The target is a YolD-like family protein from Paenibacillus, possibly a single domain of it: MVSQIEKSKLDRPSLNETKYEEIIRTMGVAIFNELLVEVSIWSDYGLQKMIGKIPKVSPVTKQIQVENDKEYAWIGIEDIMDIILQ

The starting binder is a nanobody of 123 residues: QVQLQESGGGLVQAGGSLRLTCALSERLDDNTIMGWFRQPPGKEREFVASLDLGTRRTHYTDSVKGRFTISRDNAENTLYLQMNSLKTEDTAVYYCAALKLLIRRGVPVYMYWGQGTQVTVSS

Predicted complex (target, then binder):
């Protein structure tokens, strides 16, 4: 029987209001101007980063689509810990 | 909800000029990015120009730089796109758009679209 690897879930870091405002504004600028960003994404196994543009937003599911030449991902806005214009 | 209505489209000869107007149903605050997109025949909608109401910074897609100018009036209820030196490839339906930045946690980004106005540039 294959043993199940124990899943270790890290606690989500808390964002202060100033950082959250900065992320949302940078996101808006990147979406509207079609700019490349590096998005820092919280996951169960820690922080991940993806570089891409943001071609789509889903307000209903509260997600953004980040896309580059190789792939795309739908990312929950609440999981975004940073966005940096490239 | 914010309602956007474009006007000023039409038929124009290449090299000519048009001014597009976007009337807003309400005054938008500094947490808003406004701009113009276009949809050429048989193509997907594409970014043209933007104006960040908070920072007052503008951005243009490369194909329109130096020819198009985005602006707003002092009342801040009207957005303009001045289009000069028009080319046949500028033929498209032009859309006004607003991206509201909802800083409070929950739904941080809302996009609003106008109905579109046709611009046709003849050779």

The site centers on a target helix that presents Y20, I24, R25, G28, V29, I31, F32 and N33, with E34 in the loop beyond and I77 in another helix. The nanobody, numbered sequentially along its chain, surrounds target F32 with I33 of CDR1, framework residues F37 and F47, S50 of CDR2, and A97, L99 and M111 of CDR3. More of CDR3 runs along the helix toward target I24 and Y20. Binder D30, N31 and D52 make polar contacts with target R25, and binder S50 forms a hydrogen bond with target N33.

All structures and effects on binding described here come from a prediction model and are plausible estimates, with no measurement behind them. Each candidate is made from the reference, the best design up to that point, and is compared with it. The starting nanobody is the first reference.

The first candidate combines N31->Y in CDR1 with A97->W in CDR3, and it underperforms in silico. In the reference, N31 forms a hydrogen bond with target R25 and the methyl group of A97 rests against target F32. The model cannot place the altered nanobody with confidence, so its new contacts are unknown. A tryptophan may be too large for the crowded space around F32, but the two replacements cannot be judged separately.

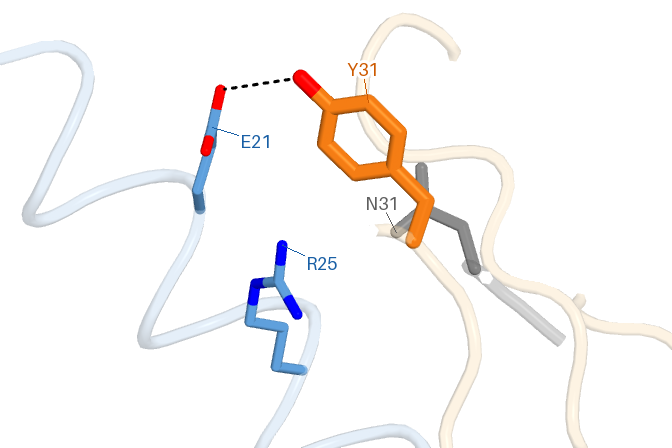
Binder N31->Y beside target E21 and R25, with the old side chain in gray, the new one in orange and target residues in blue. Dashes in these pictures mark polar contacts in a single prediction; the text follows the consensus of the predictions, so the two can differ.

With R105->K in CDR3, predicted affinity is essentially unchanged. The arginine lies against target Y20, whereas the lysine only grazes target K62. Nearby, binder V107 gains contact with target P59 and K62, and binder P108 with target M27. These gains may offset the loss, or the Y20 contact may be worth little. The reference keeps its arginine.

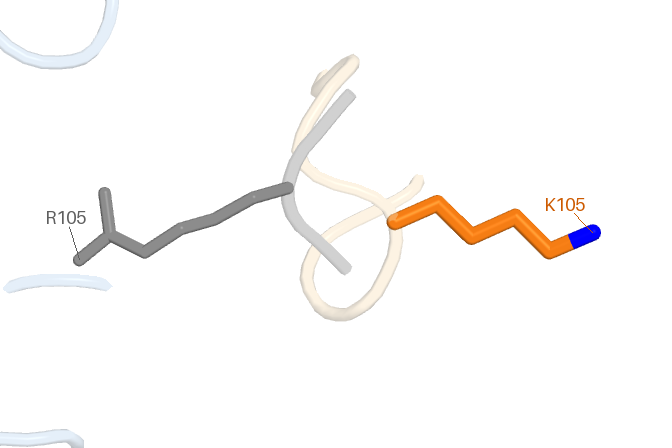
Binder R105->K, with the old binder laid onto the new pose and no target residue near enough to be drawn.

The pair I33->P in CDR1 and G106->T in CDR3 is predicted to be severely damaging. I33 covers target G28, V29 and F32, while G106 only brushes target Y20 and K62. No reliable pose emerges for the candidate. Proline removes a branched hydrophobic side chain and a backbone NH, and threonine restricts a backbone that glycine leaves free to turn, so either replacement could be responsible.

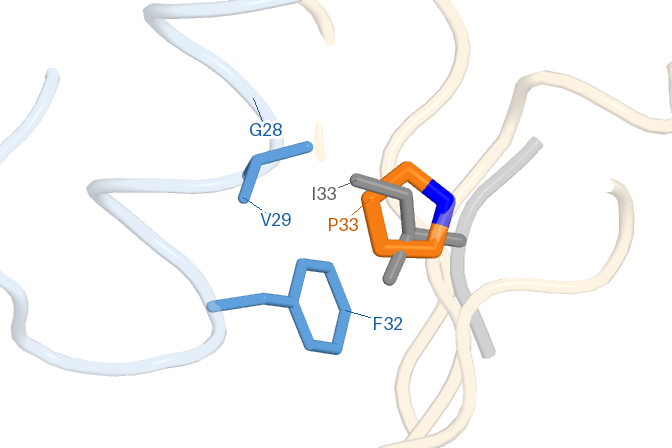
Binder I33->P near target G28, V29 and F32.

The replacement L101->I in CDR3 makes the nanobody more likely to bind, by the model. Leucine contacts target I24 and R25, and isoleucine keeps both while also reaching G28. Glycine leaves a hollow on a helix surface, and a side chain that branches closer to its backbone may fit this one better. Elsewhere, binder I33 loses contact with G28 and binder V107 gains target P59. This candidate becomes the reference.

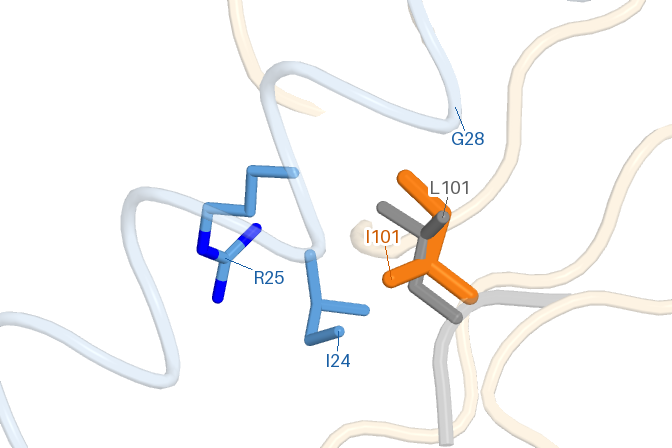
Binder L101->I against target I24, R25 and G28.

When I103->V and R105->W are made together in CDR3, predicted affinity falls. In the current reference, I103 rests on target E21, and the smaller valine touches both E21 and Y20. R105, now only at the fringe of Y20, gives way to a tryptophan with no stable target contact. The large ring thus adds hydrophobic surface without finding a partner, although the contacts do not establish which replacement causes the decline.

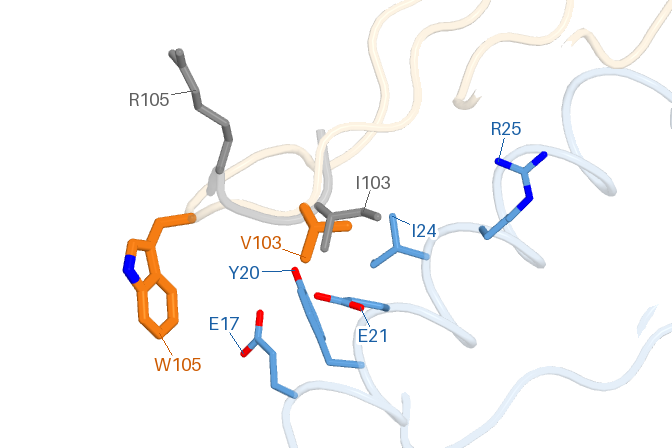
Binder I103->V and R105->W with target E17, Y20, E21, I24 and R25.

A candidate carrying P108->V in CDR3 underperforms the reference in silico. The proline ring sits against target I24 and I77, whereas valine meets P59 and K62 instead. New hydrogen bonds join binder H59 to target N33 and binder R105, through the backbone, to target K62. However, binder N31 loses its bond to target R25, and I101 leaves R25 and G28. Such scattered changes suggest that proline holds the loop in a shape that suits the helix.

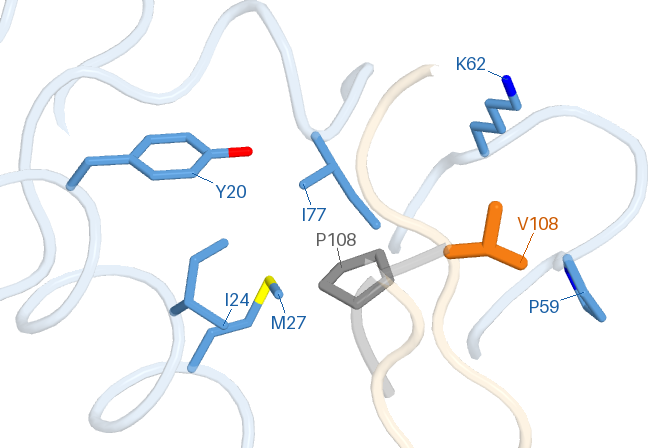
Binder P108->V among target Y20, I24, M27, P59, K62 and I77.

Predicted affinity falls sharply with L99->T in CDR3. Leucine lies across target G28, I31 and F32, a nonpolar patch in the heart of the site. With threonine, the model finds no trustworthy arrangement of the two proteins. The shorter side chain probably leaves part of the patch uncovered and brings a hydroxyl group into greasy surroundings.

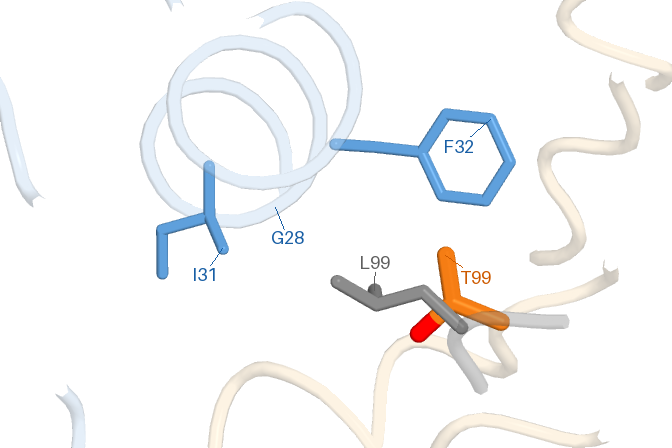
Binder L99->T facing target G28, I31 and F32.

With S50->Y in CDR2, the nanobody is much less likely to bind, by the model. Serine fits against target F32 while forming a hydrogen bond with target N33, and the tyrosine version cannot be positioned with any certainty. Both residues carry a hydroxyl, but tyrosine holds it at the far end of a ring for which there is probably no room.

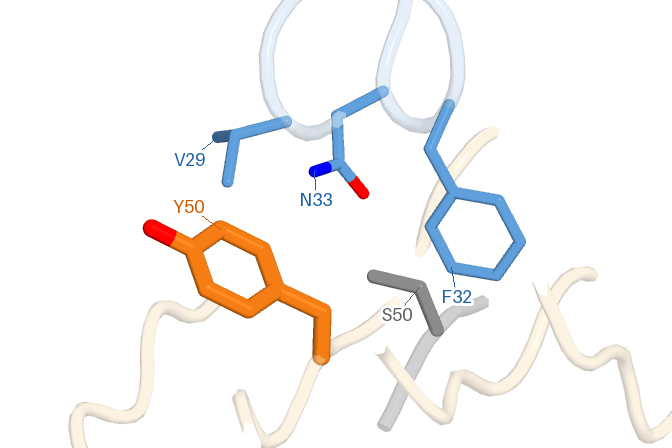
Binder S50->Y near target V29, F32 and N33.

The replacement D52->V in CDR2 is predicted to be highly damaging. In this reference the aspartate no longer shows its starting salt bridge to target R25 and only skims V29, as does the valine. Farther away, binder I101 loses target R25 and G28, and P108 loses I24, while I33 regains G28. The local contacts do not explain so large an effect. Aspartate may support the shape of CDR2, or its charge may help near R25 even without a steady bridge.

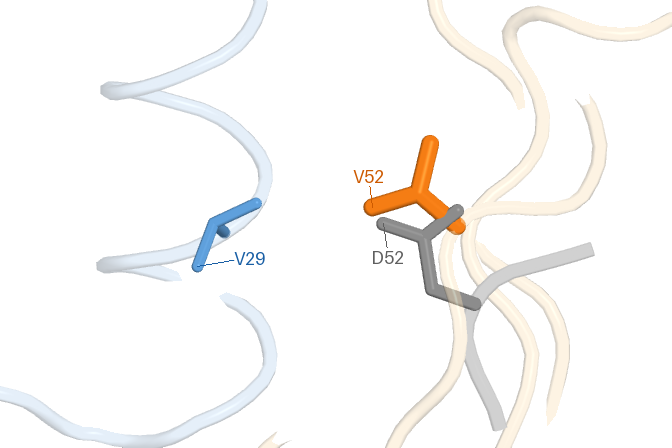
Binder D52->V beside target V29.

The combination of G54->Y in CDR2 and I103->L in CDR3 outperforms the reference in silico. Glycine makes no lasting target contact, whereas tyrosine lies against target R25, and aromatic rings pair well with the flat, charged end of arginine. Leucine keeps the contact with target E21 and adds the hydrophobic I24. Binder R105 also settles against target Y20, and contact with G28 passes from I101 to I33. Either replacement could supply the gain, and both enter the reference.

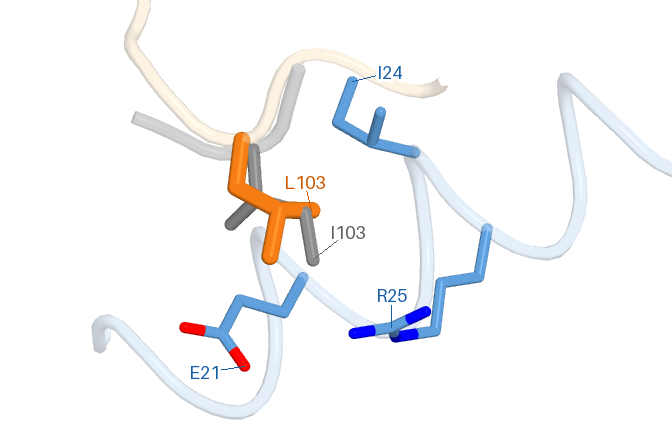
Binder I103->L against target E21, I24 and R25.

With P108->L in CDR3, predicted affinity drops steeply. Proline here nestles among target I24, M27 and I77, and the leucine candidate has no dependable pose. Leucine should suit these nonpolar neighbors chemically, as should the valine tried earlier. The poor showing of both suggests that the compact ring and constrained backbone of proline matter more than hydrophobicity alone.

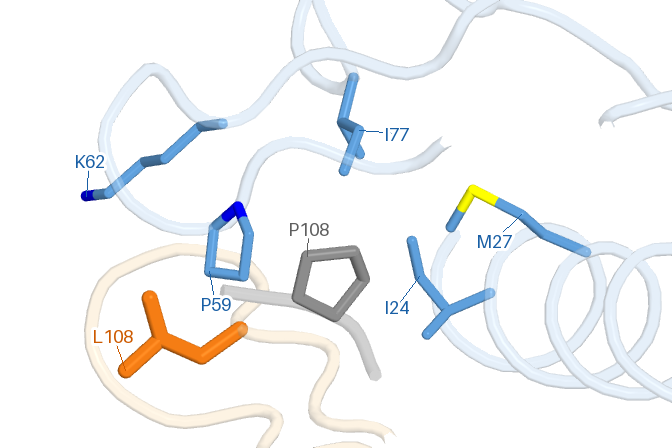
Binder P108->L among target I24, M27, P59, K62 and I77.

A candidate with D52->E in CDR2 underperforms by a wide margin in silico. Glutamate presses against target V29, which aspartate hardly reaches, so more contact does not guarantee a better design. The contacts give no clear cause. Valine removes the charge and glutamate preserves it, yet both fare badly, which suggests that the position needs a carboxylate held at the short reach of aspartate.

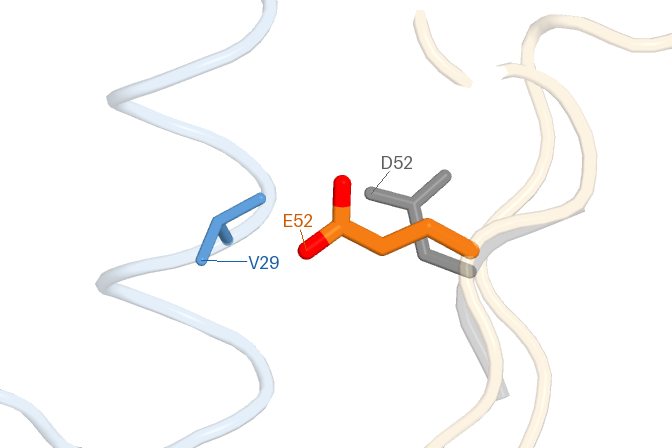
Binder D52->E beside target V29.

The replacement V109->F in CDR3 is predicted to be advantageous. Valine touches target V57, whereas the phenylalanine ring lies on the helix across I24, M27, G28 and I31. A flat ring can cover the hollow at a glycine while meeting the hydrophobic side chains around it. This apparently outweighs what other binder residues give up, as I33 loses G28, L99 loses I31 and I101 loses I24. Binder H59 also gains target L35. F109 joins the reference.

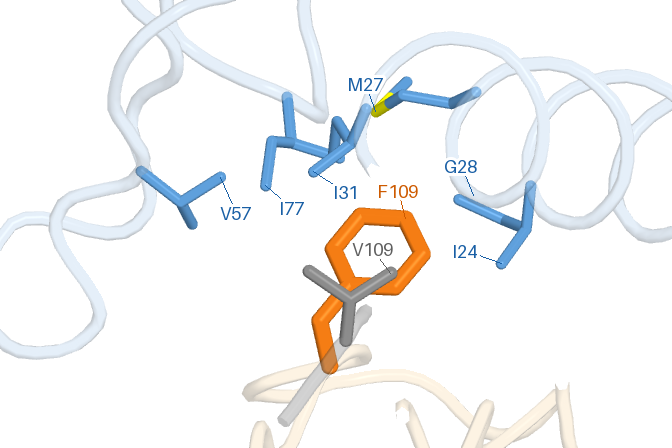
Binder V109->F with target I24, M27, G28, I31, V57 and I77.

With V107->F in CDR3, predicted affinity rises. Valine reaches only target P59. Phenylalanine keeps that contact and extends to V57, S58, K62, Q63 and I64 in the neighboring strands, as well as I77. The ring appears to fill a recess beside the helix, lined by nonpolar side chains and the aliphatic parts of polar ones. Binder Y110 gains target P59 and binder I33 recovers G28, while H59 lets go of L35. The candidate becomes the reference.

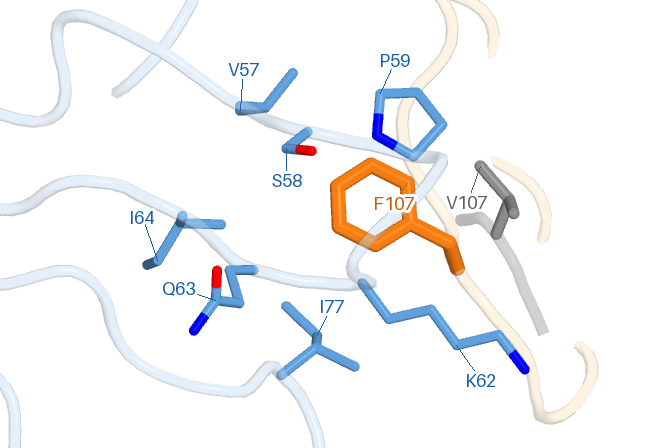
Binder V107->F among target V57, S58, P59, K62, Q63, I64 and I77.

The replacement N31->Q in CDR1 is predicted to be tolerated, with no clear gain or loss. Asparagine forms a hydrogen bond with target R25, which the longer glutamine scarcely touches. Binder I33 also loses G28, and F107 loses Q63 and I64. The hydrogen bond seems dispensable in this design, perhaps because water can take its place. The reference retains N31.

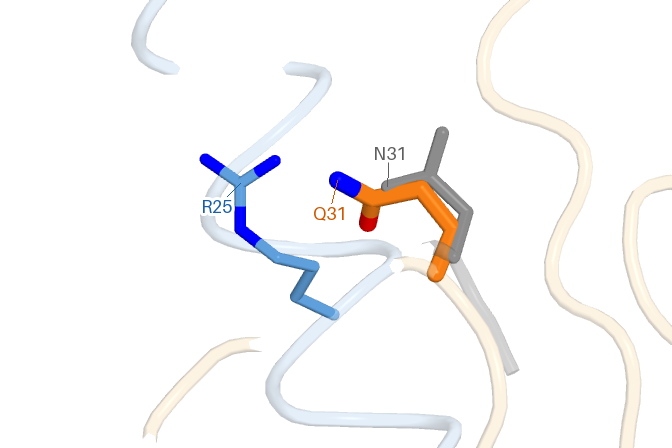
Binder N31->Q beside target R25.

A nanobody carrying S50->T in CDR2 is far less likely to bind, by the model. Threonine preserves the contact with target F32 and the hydrogen bond to N33, and it presses more closely on N33. However, framework residue F47 loses F32, and F107 loses Q63 and I64. The F107 losses also occur with the neutral N31->Q, so crowding around F32 is the likelier explanation. As the tyrosine result suggests, this position has little room, apparently not even for an added methyl group.

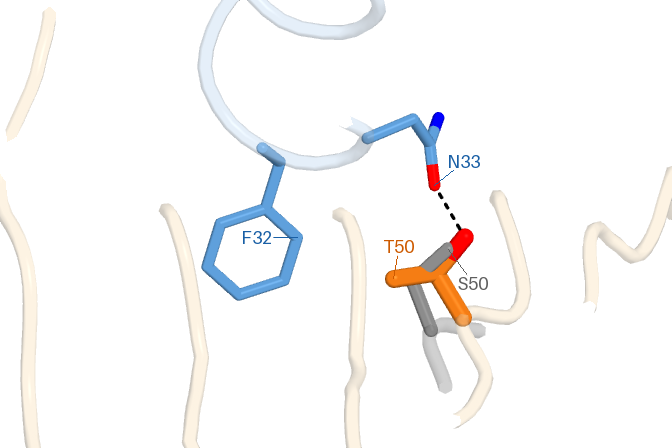
Binder S50->T against target F32 and N33.

The replacement H59->I in CDR2 performs on a par with the reference in silico. Histidine and isoleucine both rest against target N33, and the only other change is that binder I33 loses target G28. Simple surface contact seems sufficient here, with no evident need for the polar ring of histidine. The reference is unchanged.

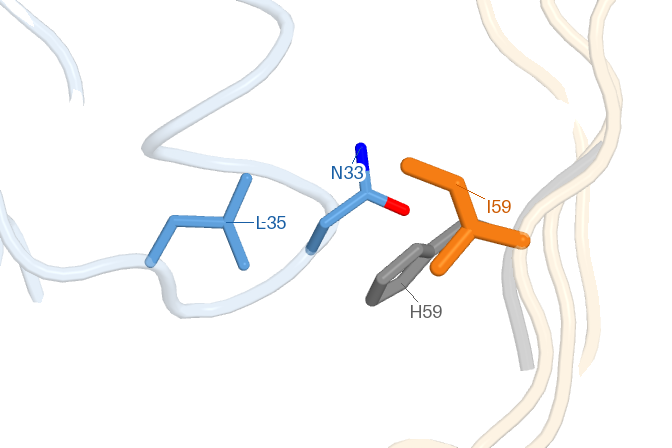
Binder H59->I near target N33 and L35.

Together, L103->G and P108->M in CDR3 are predicted to be very damaging. Leucine covers target E21 and I24, whereas glycine makes only glancing contact with them and with Y20. Methionine finds no steady partner in place of proline's contacts with I24 and I77. Binder D52 recovers its salt bridge to target R25 and I101 regains I24 and R25, but F107 loses S58 and Q63, and I33 loses G28. Both replacements remove packing and should loosen the loop, though their shares of the effect cannot be separated.

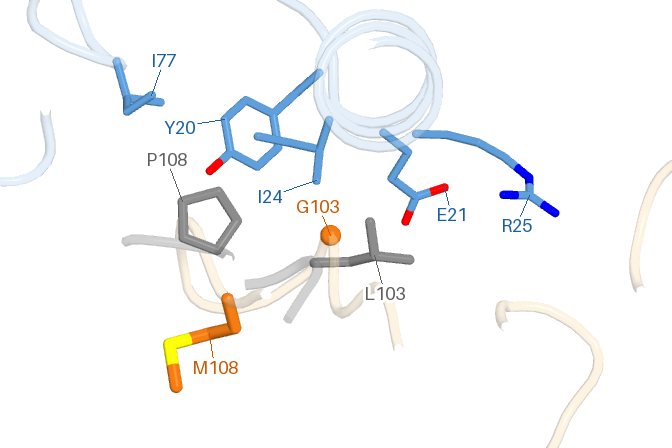
Binder L103->G and P108->M with target Y20, E21, I24, R25 and I77.

The best design overall is the reference established by V107->F, which also carries G54->Y, L101->I, I103->L and V109->F. It far outperforms the starting nanobody in silico, and its interface is predicted with confidence.

Its sequence is: QVQLQESGGGLVQAGGSLRLTCALSERLDDNTIMGWFRQPPGKEREFVASLDLYTRRTHYTDSVKGRFTISRDNAENTLYLQMNSLKTEDTAVYYCAALKILLRRGFPFYMYWGQGTQVTVSS

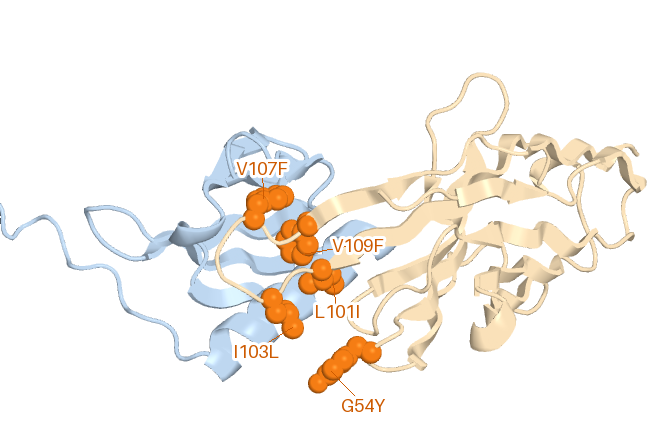
The whole final complex, with the target in pale blue, the binder in pale orange and the side chains that differ from the start as orange spheres.

For this target, the predictions favor a close-fitting enclosure of F32, formed by binder I33, F37, F47, S50, A97, L99 and M111. Within it, position 99 calls for a hydrophobic side chain with the reach of leucine, and position 50 for a serine small enough to bond with target N33 without crowding. They also favor aromatic rings where there is nonpolar surface to cover, with binder F109 over target I24, M27, G28 and I31, and binder F107 between the target strands and I77. Proline is preferred at position 108, between the two rings, and aspartate at position 52, despite its sparse contact. Isoleucine is favored at 101, although it has no steady contact in the final model. Binder Y54 on target R25 and L103 on target E21 and I24 are supported as a pair.

The peripheral positions 31, 59 and 105 accept glutamine, isoleucine and lysine, respectively, without predicted benefit. The changes to avoid, by the model, are enlarging S50, putting a short polar residue in place of L99, and replacing D52 or P108, even with residues that look chemically similar.